# Changing a nanobody against a DUF3368 domain-containing protein

The target, a DUF3368 domain-containing protein from Thermodesulfobacteriales: MPEKFVVNASPLIILGKINQLHLLPSLADELVVPYGVFKEILAGSPGDPAREWLNGPGKAFVKEIGPLEPEVLKWDLGLGETEVLTFAYRNRDFIALLDDRAARKCAKTLDIKTKGTLAILVLARKRKLLPDITTVLDRIEQAGFYVSPSLLKAVKRLASE

The starting nanobody, numbered sequentially along its chain: QVQLVESGGGLVQAGGSLRLSCAASGRTFSDYNMGWFRQAPGKEREFVAAIMWSGGSTYYADSVKGRFTISRDNAKNTVYLQMNSLKPEDTAVYYCAATRNDAYYADGGLAQYWGQGTQVTVSS

All structures and effects on binding here were computed rather than measured, and may be mistaken.

1. The first candidate combined N33→D in CDR1 with Y105→K and L110→R in CDR3. In the starting template, N33 had no steady contact, Y105 hydrogen-bonded to target K17 and lay against A143, G144 and F145, and binder L110 rested on target S10, I13, I14 and F145. Seemingly, the candidate's predicted affinity was far lower than the template's. No reliable pose emerged. Placing two positive charges on a largely nonpolar patch beside a lysine was a plausible cause.

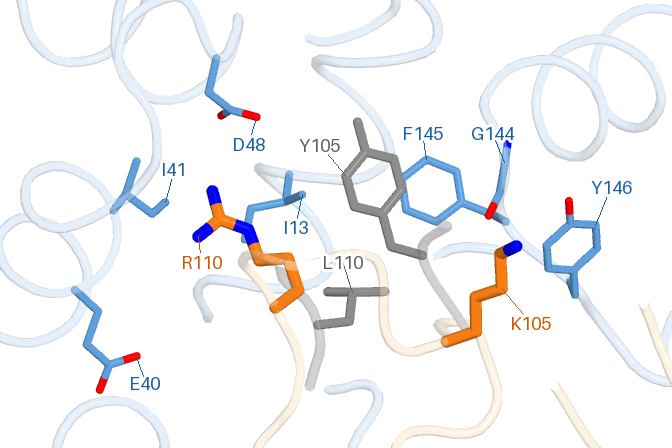
Y105→K and L110→R are overlaid on the template's pose near target I13, G144 and F145, with old side chains gray, new ones orange and target residues blue. Here and below, any dashes link polar atoms that lie close in one sampled model; some don't hold up in repeat predictions, and the text doesn't count them.

2. Next came D102→G and D107→E, both in CDR3. Binder D102 touched target L151 and sat near the like charge of target D99, while binder D107 formed a salt bridge with target K17. The pair appeared to leave modelled affinity far lower. The complex could not be placed with confidence. Any relief of repulsion may have been outweighed by a more flexible loop or a poorly fitting glutamate.

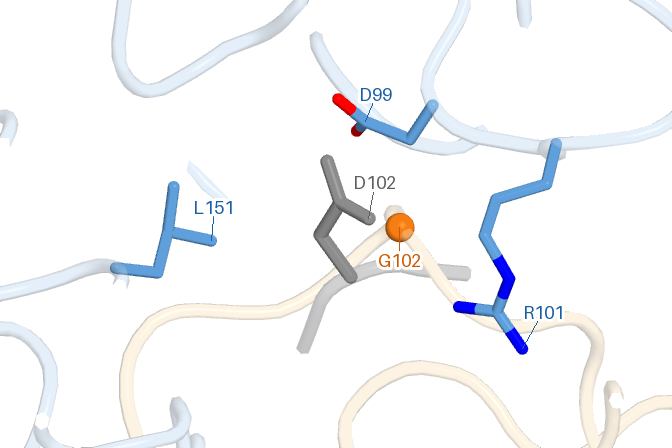
D102→G is overlaid on the template's pose beside target D99, R101 and L151.

3. This candidate carried S57→A and Y59→F in CDR2, with N101→R in CDR3. S57 grazed target P149, and Y59 lay on target Y146 while hydrogen-bonding to the V147 backbone. Binder N101 touched target D99 and hydrogen-bonded to S10 and the D100 backbone. Predicted binding was severely impaired. With no dependable pose, the lost hydrogen-bonding groups and an arginine crowded near target R101 remained only suspects.

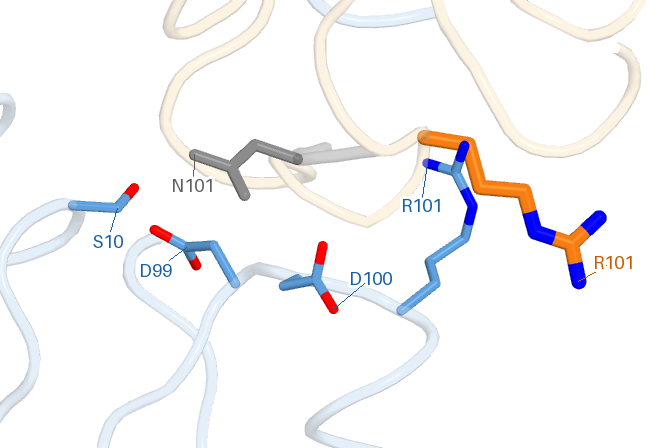
N101→R is overlaid on the template's pose among target S10, D99, D100 and R101.

4. W53→L and S57→I in CDR2 accompanied R100→H in CDR3. W53 leaned on target R101, and S57 only brushed target P149. Binder R100 formed a salt bridge with target D100, touched A102 and made a backbone hydrogen bond to R101. Computed binding deteriorated sharply against the template. The pose was uncertain, but a short, mostly neutral histidine probably could not sustain the salt bridge.

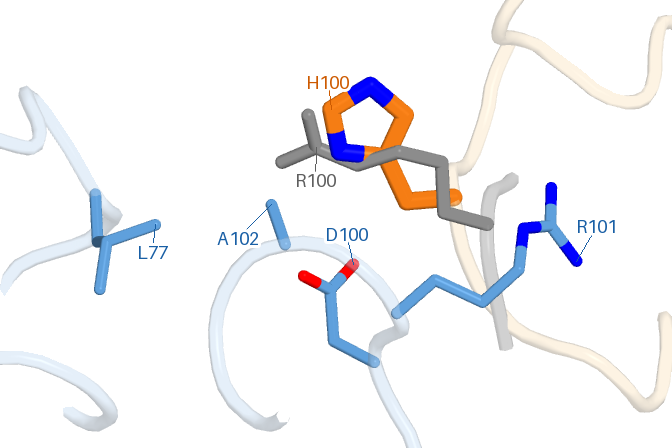
R100→H is shown with target D100, R101 and A102.

5. Two CDR3 changes followed, N101→T and Q112→M. Binder N101 hydrogen-bonded to target S10 and the D100 backbone, and binder Q112 also bonded to target D100. The result was a predicted affinity gain. T101 still touched target D99 and made a backbone hydrogen bond to target R101, whereas M112 only grazed target D100. Binder R100 now rested against target R101, and binder D102 no longer sat close to target D99, suggesting a better-seated loop. This candidate became the template.

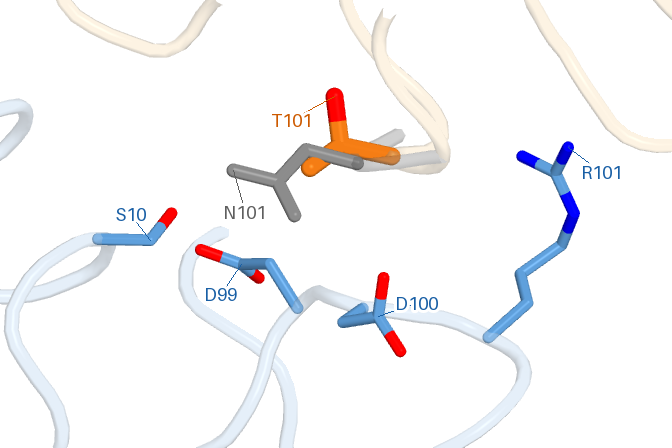
N101→T is shown with target S10, D99, D100 and R101.

6. R100→Q, Y105→F and M112→Y all fell in CDR3. Binder R100 lay along target D100, R101 and A102, forming a salt bridge with the first. Y105 touched target F145, and M112 skimmed target D100. Compared with the template's, this candidate's computed affinity seemed far lower. No trustworthy pose was found. As in candidate 4, losing the arginine's charge was a reasonable but unisolated explanation.

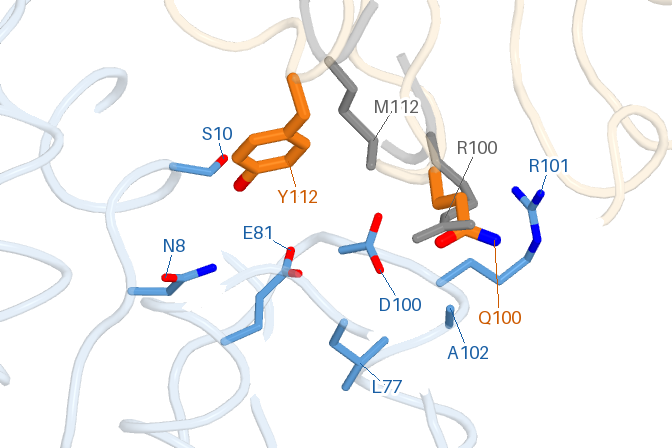
R100→Q and M112→Y appear with target S10, D100, R101 and A102.

7. The next CDR3 pair was T101→A and Y104→F. Binder T101 touched target D99 and made a backbone hydrogen bond to R101, while Y104 paired backbone to backbone with target Y146. These changes seemed to leave predicted affinity lower. F104 kept the backbone pairing and A101 still touched target D99, but the bond to target R101 disappeared, as did binder R100's packing there. Threonine's branched side chain may have helped shape this stretch.

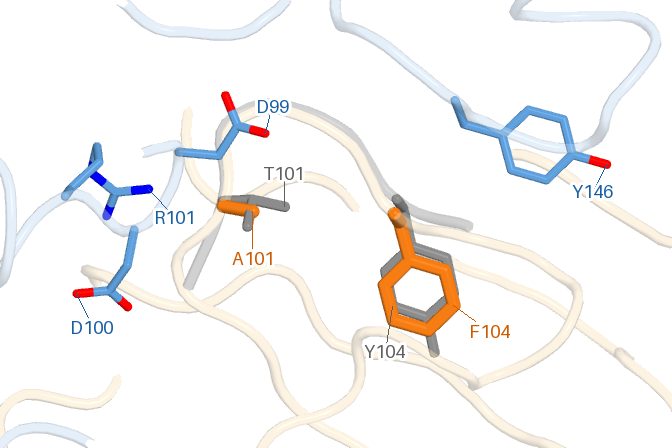
T101→A and Y104→F appear with target D99, R101 and Y146.

8. Here Y104→F was paired with its CDR3 neighbour A103→Y. The small A103 scarcely reached target Y146 and V147, and Y104 made its backbone bond with target Y146. Modelled binding was improved. Y103 hydrogen-bonded to target S10 and nestled against I14, D99 and F145, while F104 kept the backbone bond. Binder D107 lost its salt bridge to target K17, and L110 its contact with target I14. Since Y104→F added no contacts, the space filled by tyrosine was the likelier benefit. Both changes entered the template.

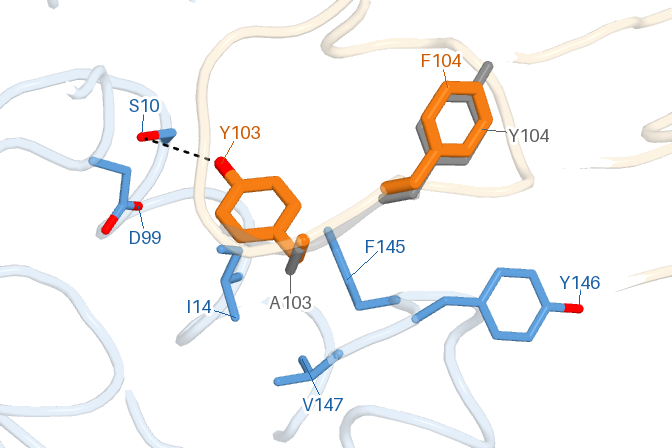
A103→Y and Y104→F appear with target S10, I14, D99, F145 and Y146.

9. Y59→L in CDR2 came with A106→M in CDR3. Both old residues touched target Y146; Y59 also hydrogen-bonded to the backbone of target V147, and A106 to that of target G144. Predicted binding held about steady, and the template was kept. L59 retained only the Y146 contact, while M106 held on to G144 alone. Binder M52 gained contact with target Y146 as framework F47 lost it, so small gains and losses may have cancelled.

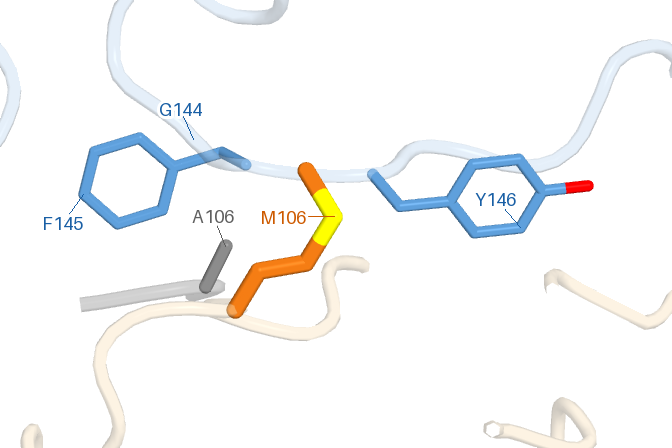
A106→M is shown beside target G144, F145 and Y146.

10. Y59→L returned, now with M112→S in CDR3. Y59 engaged target Y146 and the V147 backbone, and M112 lightly touched target D100. This brought a predicted affinity loss. L59 spread along target residues 146 to 149, and S112 had no steady contact. Binder D31 gained a salt bridge to target R101, but binder R100, T101 and D102 each lost an interaction with it. That looser CDR3 grip perhaps outweighed the added contacts.

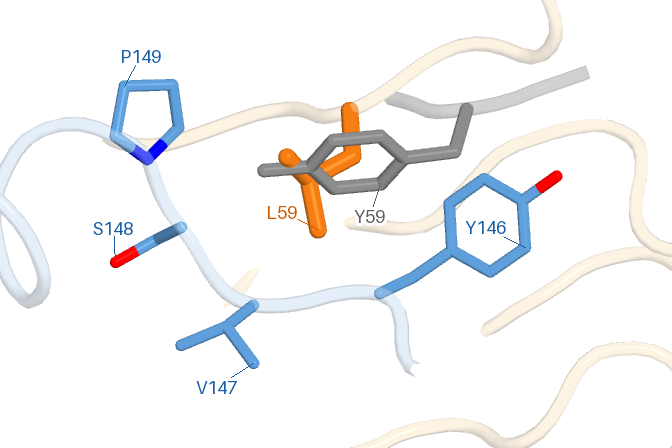
Y59→L is shown along target Y146, V147, S148 and P149.

11. T101→K and F104→W enlarged two CDR3 residues. Binder T101 contacted target D99 and R101, and F104 shared a backbone hydrogen bond with target Y146. Apparently, modelled affinity was far below the template's. No convincing pose resulted. Lysine near target R101 might have been repelled, echoing the arginine of candidate 3, although the bulky tryptophan could also have disturbed the backbone pairing.

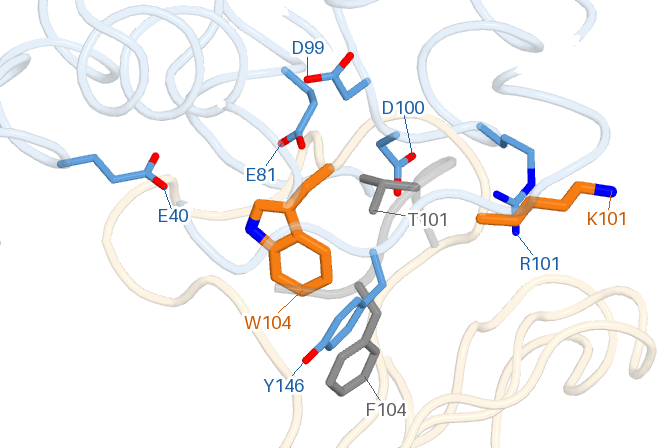
T101→K and F104→W are overlaid on the template's pose near target D99, R101 and Y146.

12. This candidate joined A106→M, A111→S and M112→S in CDR3. A106 bonded to the backbone of target G144 and touched Y146, A111 had no steady partner, and M112 grazed target D100. It appeared that the trio left predicted affinity higher. S111 hydrogen-bonded to target D100, M106 kept the backbone bond, and S112 made no lasting contact. Framework F37 met target Y146, while Y59 shifted to target S148 and P149. The other two changes had appeared in candidates 9 and 10 without a gain, so S111's bond was an attractive explanation, though never tested alone. All three were carried forward.

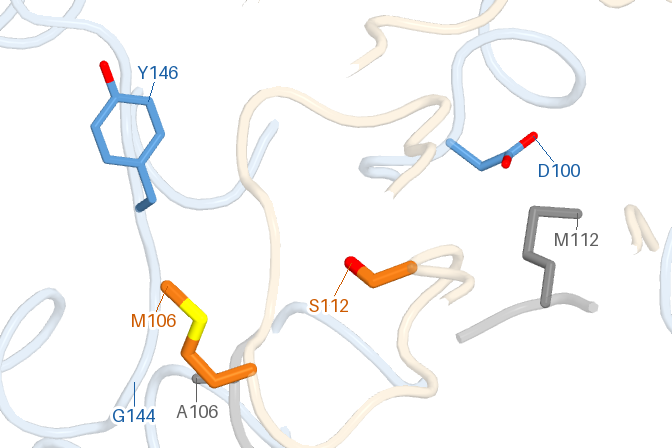
A106→M and M112→S appear with target D100, G144 and Y146.

13. N33→Q in CDR1 was combined with Y105→M in CDR3. N33 just reached target R101, whereas Y105 hydrogen-bonded to target K17 and lay against K17, G144 and F145. Computed binding was greatly impaired. Q33 found no steady partner, M105 touched only target F145, and binder D31 traded its backbone bond to target R101 for a salt bridge. Methionine, lacking both ring and hydroxyl, probably could not cover the tyrosine's patch.

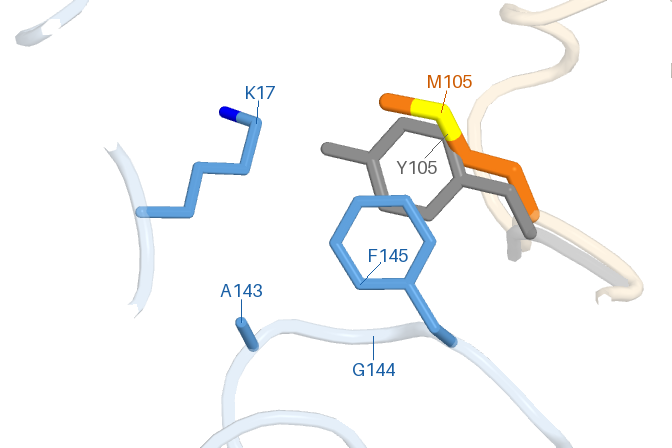
Y105→M is shown with target K17, A143, G144 and F145.

14. Y59→W in CDR2 and F104→M in CDR3 came next. Y59 lay along target S148, P149 and S150, hydrogen-bonding to the last, and F104 both touched target Y146 and paired with its backbone. Expected binding deteriorated steeply versus the template. W59 covered target residues 146 to 149 without that hydrogen bond, and M104 kept only the backbone pairing. Binder Y103 and Y105 lost their hydrogen bonds to target D99 and K17, hinting that the disturbance spread through CDR3.

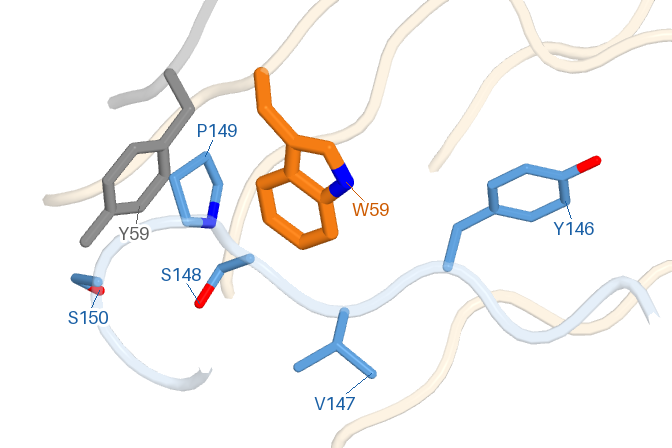
Y59→W is shown along target Y146 through S150.

15. T99→D and Y103→F both altered CDR3. Binder T99 brushed target R101, while Y103 sat against target I14, D99 and F145 and hydrogen-bonded to that aspartate. The outcome was a loss of predicted affinity. The binder's new aspartate had no steady contact. F103 touched target I14, T117, L118, I140, F145 and V147 but made no hydrogen bond. Wider packing may not have repaid the missing hydroxyl, or the added charge may have been costly.

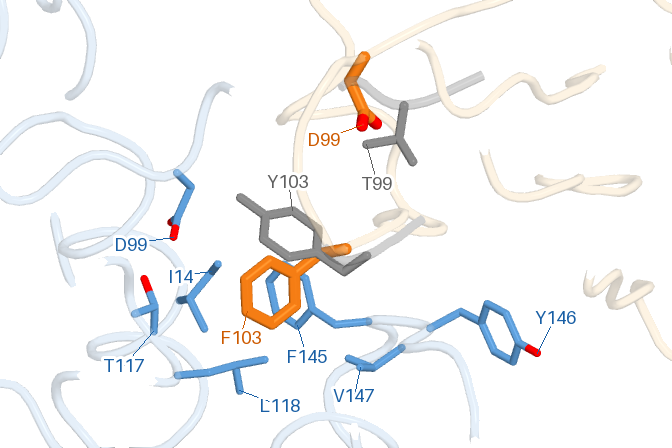
Y103→F and T99→D appear with target I14, D99, L118 and F145.

16. T101→R was paired with Y105→A, again in CDR3. Binder T101 rested on target D99, and Y105 engaged target K17, G144 and F145. Seemingly, computed affinity was far lower than the template's. No pose was reliable enough to interpret. Either change could have been responsible, since a long cation at binder position 101 and the removal of Y105 had each accompanied large predicted losses before.

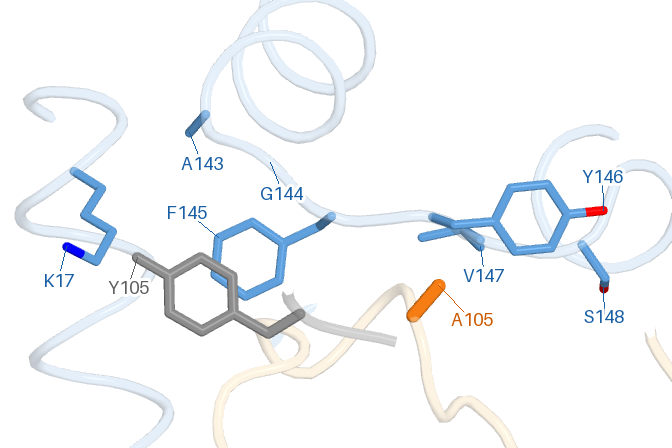
Y105→A is overlaid on the template's pose near target K17, G144 and F145.

The best design overall was candidate 12, which carried N101→T, A103→Y, Y104→F, A106→M, A111→S and Q112→S. It had a confidently modelled interface and was predicted to bind far better than the starting nanobody.

Its sequence: QVQLVESGGGLVQAGGSLRLSCAASGRTFSDYNMGWFRQAPGKEREFVAAIMWSGGSTYYADSVKGRFTISRDNAKNTVYLQMNSLKPEDTAVYYCAATRTDYFYMDGGLSSYWGQGTQVTVSS

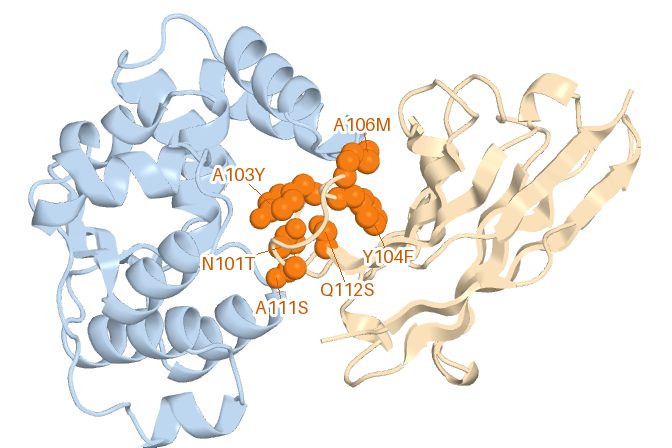
The whole final complex shows the target in pale blue and the binder in pale orange, with side chains that differ from the start as orange spheres.

The predictions favored a binder whose CDR3 spanned two kinds of surface. Against the target's charged D99, D100 and R101, they preferred arginine at binder position 100 for a salt bridge, a compact threonine at 101, and a hydrogen-bonding serine at 111. Around the target's nonpolar I13, I14 and F145, they favored leucine at binder position 110 and tyrosines at 103 and 105, whose rings supplied packing while their hydroxyls could reach target D99 and K17.

Binder positions 104 and 106 held target Y146 and G144 through backbone bonds, accommodating tyrosine or phenylalanine at 104 and alanine or methionine at 106. Outside CDR3, framework F37 and F47 flanked target Y146, D31 and W53 met target R101, and Y59 bonded to target S150.

The predictions argued against replacing binder R100 or Y105, putting lysine or arginine at 101, charging the nonpolar contact face, or trading hydrogen bonds for packing alone. Because every candidate carried several changes, each of these preferences remained an inference.